User: Which surface of the target, a GNAT family acetyltransferase from Tepidiforma, does this 66-residue minibinder cover?

Target sequence: MFFFRQLAAEDVDQARDLVTRVYTEMFGPGVVARWHADIRNMESEYLGSDRQAGFVALDNARVIGFIAIRHRSPQSGPLAGRYDRAATCELGRLAVEPAFRRRGIALQLVELARLWAGGRYRVISLHTDDTNHAALALWRRLCVEVLAHEGTVYFELPLDRPVTVMPAPEPRP

Starting binder: GLVQARVFFVLSDGRVVLIVLDKPPEMSDEEFRQVVADVSKKFIEDVRRESGLRAYVVDIREIPEQ

Modelled complex:
Amino acid sequence: MFFFRQLAAEDVDQARDLVTRVYTEMFGPGVVARWHADIRNMESEYLGSDRQAGFVALDNARVIGFIAIRHRSPQSGPLAGRYDRAATCELGRLAVEPAFRRRGIALQLVELARLWAGGRYRVISLHTDDTNHAALALWRRLCVEVLAHEGTVYFELPLDRPVTVMPAPEPRP
Amino acid sequence: GLVQARVFFVLSDGRVVLIVLDKPPEMSDEEFRQVVADVSKKFIEDVRRESGLRAYVVDIREIPEQ
Repeated sequence: MFFFRQLAAEDVDQARDLVTRVYTEMFGPGVVARWHADIRNMESEYLGSDRQAGFVALDNARVIGFIAIRHRSPQSGPLAGRYDRAATCELGRLAVEPAFRRRGIALQLVELARLWAGGRYRVISLHTDDTNHAALALWRRLCVEVLAHEGTVYFELPLDRPVTVMPAPEPRP
Repeated sequence: GLVQARVFFVLSDGRVVLIVLDKPPEMSDEEFRQVVADVSKKFIEDVRRESGLRAYVVDIREIPEQ
């Protein structure tokens, strides 16, 4: 049984370690230190905001997957100005523990993030390098490809039709 | 028969949770649906007890054999 939820304070050290290890594997050492301030500062970025969230996959208490929603839109490049900033988020920071890959964890993290975003945003934007073939395969399956430009492929993840959340009274003990 | 169920929750503070259950091959689909219901009930009760929040099931996806 895998459990998926929003990042909590007790998850932060494991989540940072996971993302750092996965990103070091993909991009080489020091990449998180130079480029990923949100991973270094997960507490303030994801626990201190109502517009941004981290999400974890758990095997018991072990963090085995991570994804993030950031309140941002493309600020430069071919999509600058395309989206309303207030209604746009960016999906990213996908990391899955290597031993747990190919078990649908990435898809399930995306689905949870999409559910959360659907009540908060009108657009989910994302991008990846055109050399990241595993990510491209995933995103081409789940997303609308918007364009490719200078080694980057840009996507929109469709928001599911809003689920009307009708508060059903639970029996009280 | 079924191989998996995915249960999506929204909490009263707007947080989201997903529980994924794999069906053991020896279990019937009917038995599995009961396990899914029991796990979902337990989760809702645990959230209320541990945090005072309410949890609502907003989607259940049953995954059949391919």

Advisor: It covers the target's N-terminal strand and the neighboring helix face from Q108 to R120. The binder's second strand pairs with that strand, while its first and third strands reach the helix. All structures and binding effects here are predictions from modelled interfaces, not measurements. Each design is compared with the reference, the best so far, initially the starting binder.

User: Is L to W at position 18 a gain-of-affinity mutation?

Advisor: No, predicted affinity drops sharply. The binder's L18, on strand two, makes a backbone hydrogen bond with target F4 and rests against F4 and Q108. Tryptophan yields no reliable binding arrangement, perhaps because its rings are too bulky here.

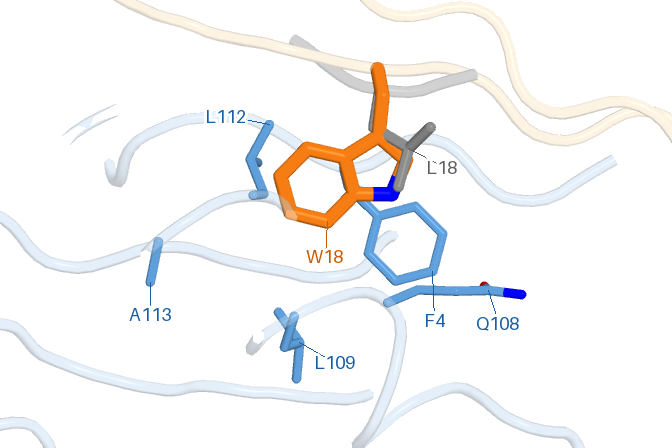
L to W at position 18, overlaid on the earlier pose near target F4, Q108 and L112, with the old side chain gray, the new orange and target residues blue. Dashes in these pictures mark polar contacts in a single prediction; the description keeps to bonds found in a majority of the models.

User: Will V to Q at position 16, with I to F at 19, let the binder engage more strongly?

Advisor: No, far less strongly in the prediction. Binder V16 sits among target F55, L112, L115 and W116, while I19 touches M1 and F3. The mutant has no dependable placement. Burying a polar amide among hydrophobic residues could be costly, but neither mutation is isolated.

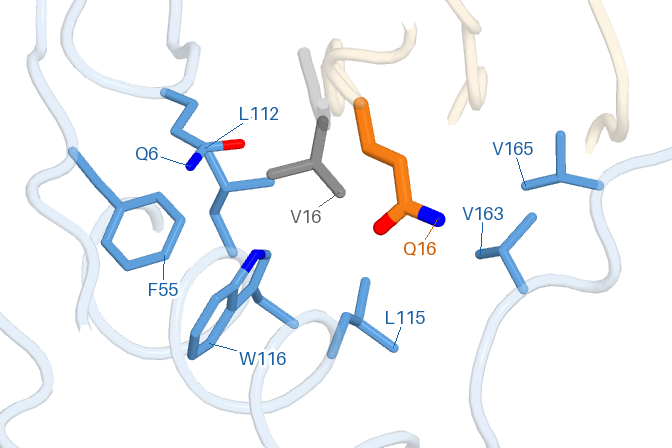
V to Q at position 16, with target F55, L112, L115 and W116.

User: Does V to F at position 17, with I to T at 19, hold the target more firmly than the reference?

Advisor: No, the modelled hold is much weaker, and the docking is uncertain. Both original side chains lie against target F3. Enlarging one and making the other smaller and polar may spoil that fit.

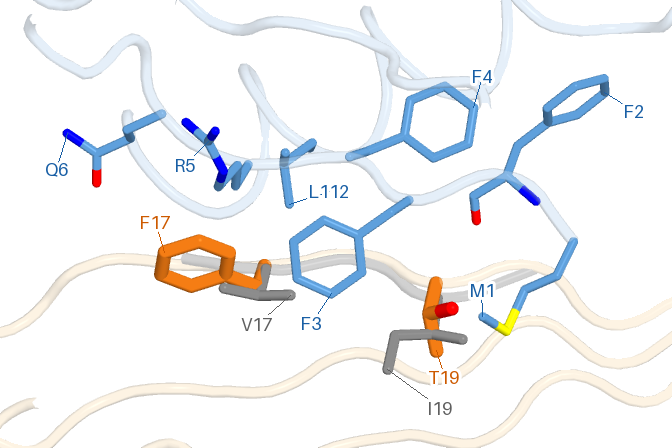
V to F at position 17 and I to T at 19, overlaid on the earlier pose beside target M1 and F3.

User: Does V to I at position 17, with Y to M at 56, raise affinity?

Advisor: No, computed affinity falls steeply, with no trustworthy pose. Binder V17 touches target F3, whereas Y56, on strand three, has no consistent contact. Either the added bulk or the lost aromatic ring could be responsible.

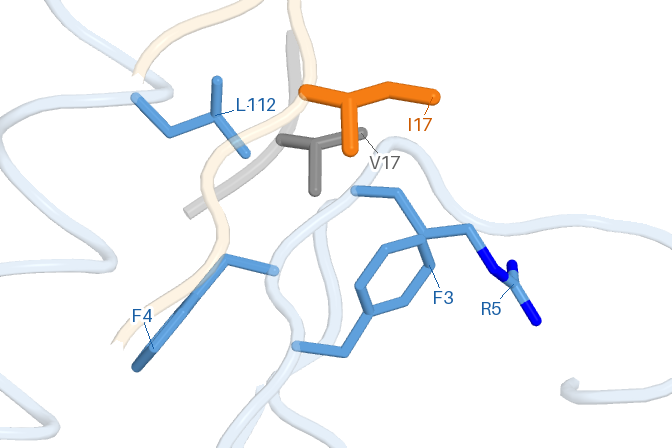
V to I at position 17, near target F3 and R5.

User: Will L to Q at position 18 strengthen engagement?

Advisor: No, predicted engagement is far weaker, and the binder finds no convincing position. Glutamine is close to leucine in size but polar. Together with the tryptophan result, this suggests that the space beside target F4 needs both moderate size and hydrophobicity.

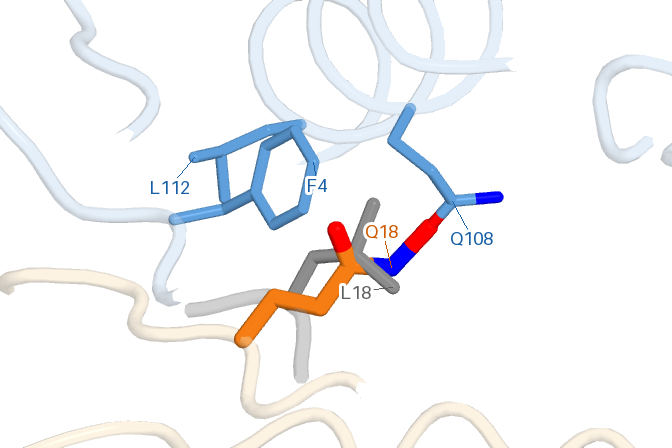
L to Q at position 18, with target F4, Q108 and L112.

User: Is the target bound more firmly with I to P at position 44?

Advisor: No, less firmly in the model, with an unresolved pose. I44 lies in the binder's helix and makes no lasting target contact. Proline may distort that helix, whose neighboring F43 touches target F3.

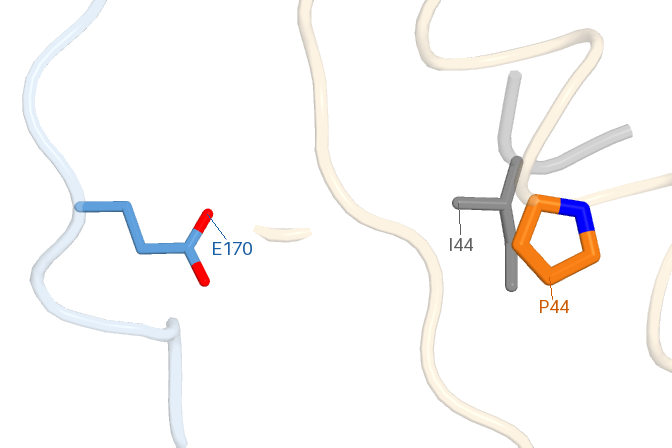
I to P at position 44, with target E170.

User: Is R to S at position 15 a gain-of-affinity mutation?

Advisor: Yes, predicted affinity improves greatly, and this design becomes the reference. Binder R15, on strand two, leans on target Q6. Serine only grazes Q6, but binder V16 gains side-chain contact with it. A shorter neighbor may let the strand settle, though that small change hardly explains so large a gain.

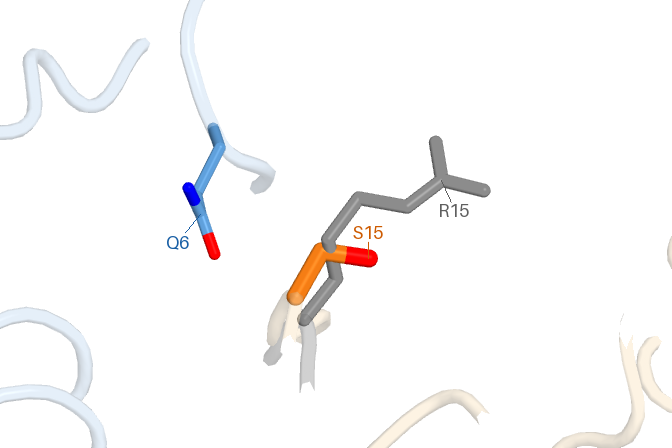
R to S at position 15, beside target Q6.

User: Will Y to L at position 56 make the binder engage more strongly?

Advisor: No, much less strongly by prediction. The tyrosine brushes target P171, and leucine keeps no regular contact. So faint a contact does not account for the loss; the ring may also support the binder's fold.

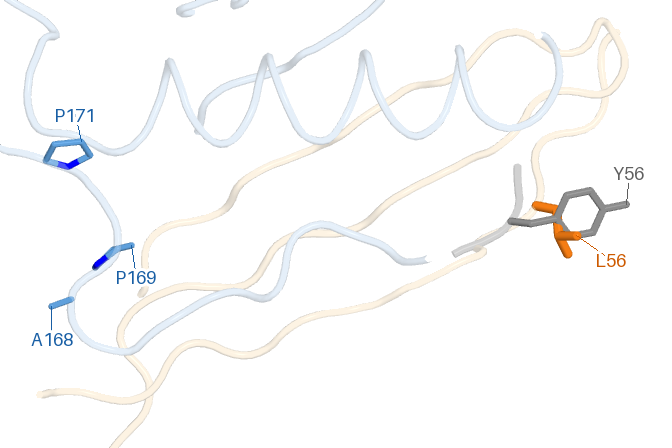
Y to L at position 56, near target A168, P169 and P171.

User: Does Y to R at position 56 give a firmer hold?

Advisor: No, the expected hold is weaker. Arginine also loses the light touch on target P171. Neither an aliphatic nor a charged replacement matches tyrosine, suggesting a preference for its ring.

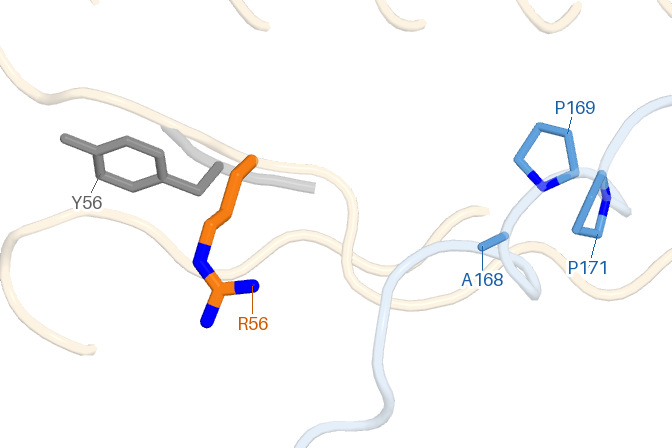
Y to R at position 56, near target A168, P169 and P171.

User: Does V to F at position 17, on its own, increase affinity?

Advisor: No, it greatly reduces predicted affinity. Phenylalanine keeps the contact with target F3 and adds R5, while binder Y56 picks up target V165 and M166. The extra contacts do not explain the decline, though a large ring might strain the strand pairing.

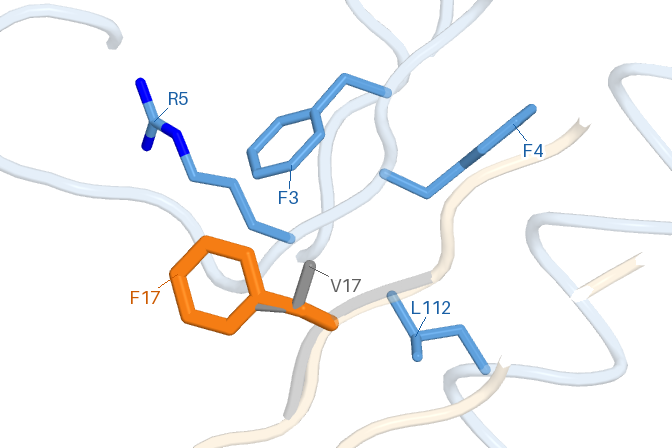
V to F at position 17, with target F3 and R5.

User: Will R to E at position 6 let the binder engage more strongly?

Advisor: Yes, more strongly in the model, so it joins S15 in the reference. The arginine, on strand one, only skims target L107 and Q108. Glutamate accepts a hydrogen bond from Q108, binder Q4 also bonds to Q108, and binder L18 reaches target L112. The better polar pairing plausibly drives the gain.

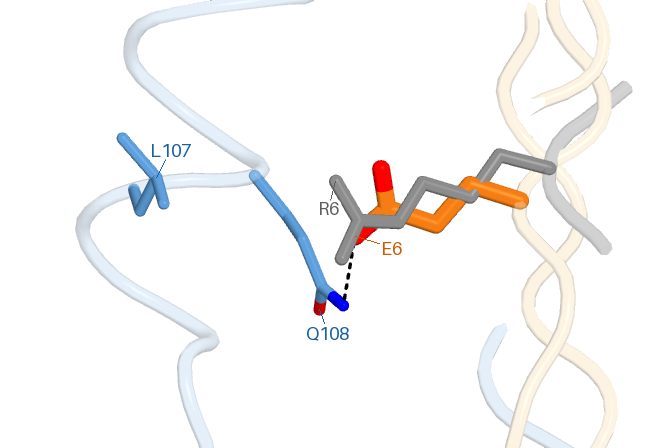
R to E at position 6, beside target L107 and Q108.

User: Is the target held more firmly with V to A at position 17 and E to W at 62?

Advisor: Yes, the predicted hold is firmer, and both mutations enter the reference. Alanine still touches target F3, while position 62, on strand three, has no persistent contact before or after. Target R161 loses a salt bridge with binder D59, but also a like-charge encounter with binder R61. A small residue at 17 may ease crowding, yet neither mutation can be credited alone.

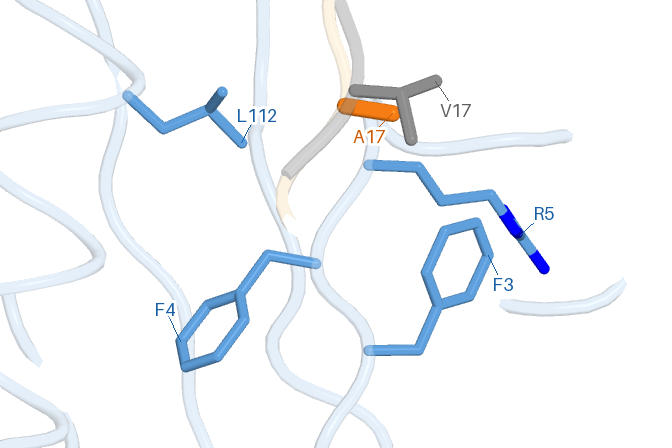
V to A at position 17, near target F3 and R5.

User: Is L to M at position 18 a gain-of-affinity mutation?

Advisor: No, computed affinity decreases. Methionine preserves the backbone bond and contacts with target F4 and Q108. It also touches L112, but binder F8 loses that same partner. Leucine's branched shape probably fits better than a longer, flexible chain.

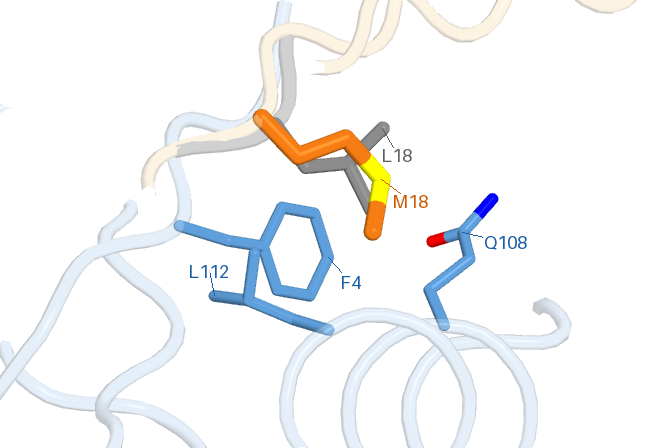
L to M at position 18, with target F4, Q108 and L112.

User: Will V to F at position 58 strengthen engagement?

Advisor: No, modelled engagement weakens. Both side chains, on strand three, meet target L115 and V163, but binder Y56 now loses its contact with target V165. The larger ring may push the target's C-terminal loop away.

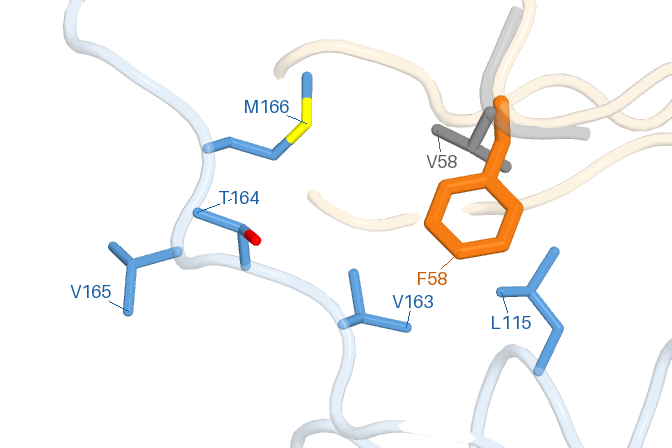
V to F at position 58, with target L115, V163 and V165.

User: Does S to R at position 15 leave the target more firmly bound?

Advisor: No, about as firmly in the prediction, so the reference keeps serine. Both residues now lie against target Q6. Serine's earlier advantage apparently depends on the surrounding sequence, which has since changed at positions 6, 17 and 62.

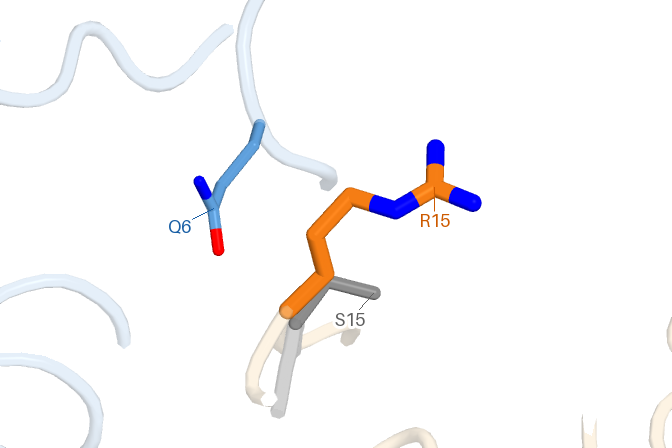
S to R at position 15, beside target Q6.

User: Does V to I at position 16 improve affinity?

Advisor: No, predicted affinity falls a long way, and the binder shifts. Isoleucine retains target L112 and W116 but loses F55, L115 and the backbone bond to Q6. Binder G14 loses its bond to target R120, and binder F8 and V10 give up helix contacts. Binder E6 gains a bond to target T164, while binder R61 nears the like-charged target R114. One extra methylene seems to overfill the pocket.

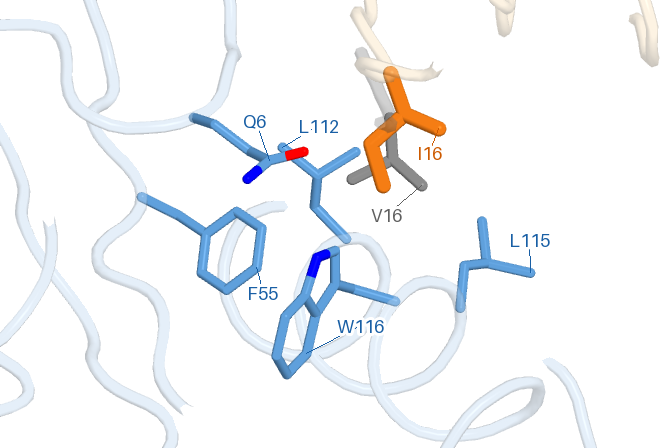
V to I at position 16, among target Q6, F55, L112, L115 and W116.

User: Which design is best overall, and what does this target want?

Advisor: The best carries R to E at position 6, R to S at 15, V to A at 17 and E to W at 62. It is predicted to bind far better than the start, with a confidently modelled interface.

Final binder: GLVQAEVFFVLSDGSVALIVLDKPPEMSDEEFRQVVADVSKKFIEDVRRESGLRAYVVDIRWIPEQ

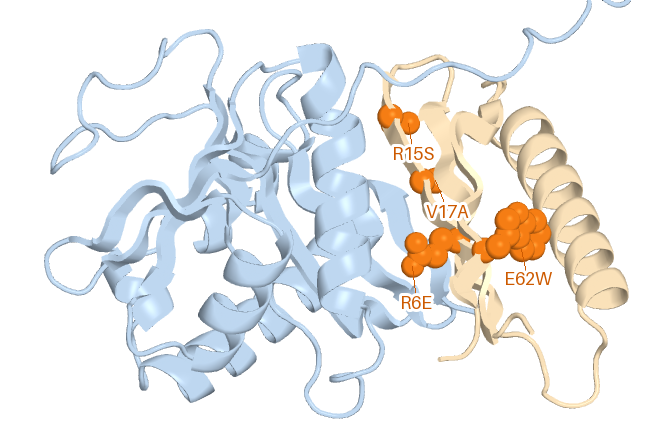
The final complex, with the target pale blue, the binder pale orange and the side chains that differ from the start as orange spheres.

The predictions favor a closely paired strand, with binder V16, L18 and V20 making backbone bonds to target Q6, F4 and F2. Snug hydrophobic side chains carry the core: valine at 16 in the pocket lined by target F55, L112, L115 and W116, and leucine at 18 against F4. Binder F8, V10 and V58 cover target L115, while A17, I19 and F43 meet F3.

Around that core, the models favor glutamate at 6 for target Q108 and tyrosine at 56 near the target's C-terminal loop. They retain the binder's G14 backbone bond to target R120 and its R61 salt bridge to target E111. Position 15 accepts serine or arginine in the final sequence. They disfavor extra bulk at 16, 17, 18 and 58, polar replacements in the hydrophobic core, and proline at 44 in the binder's helix.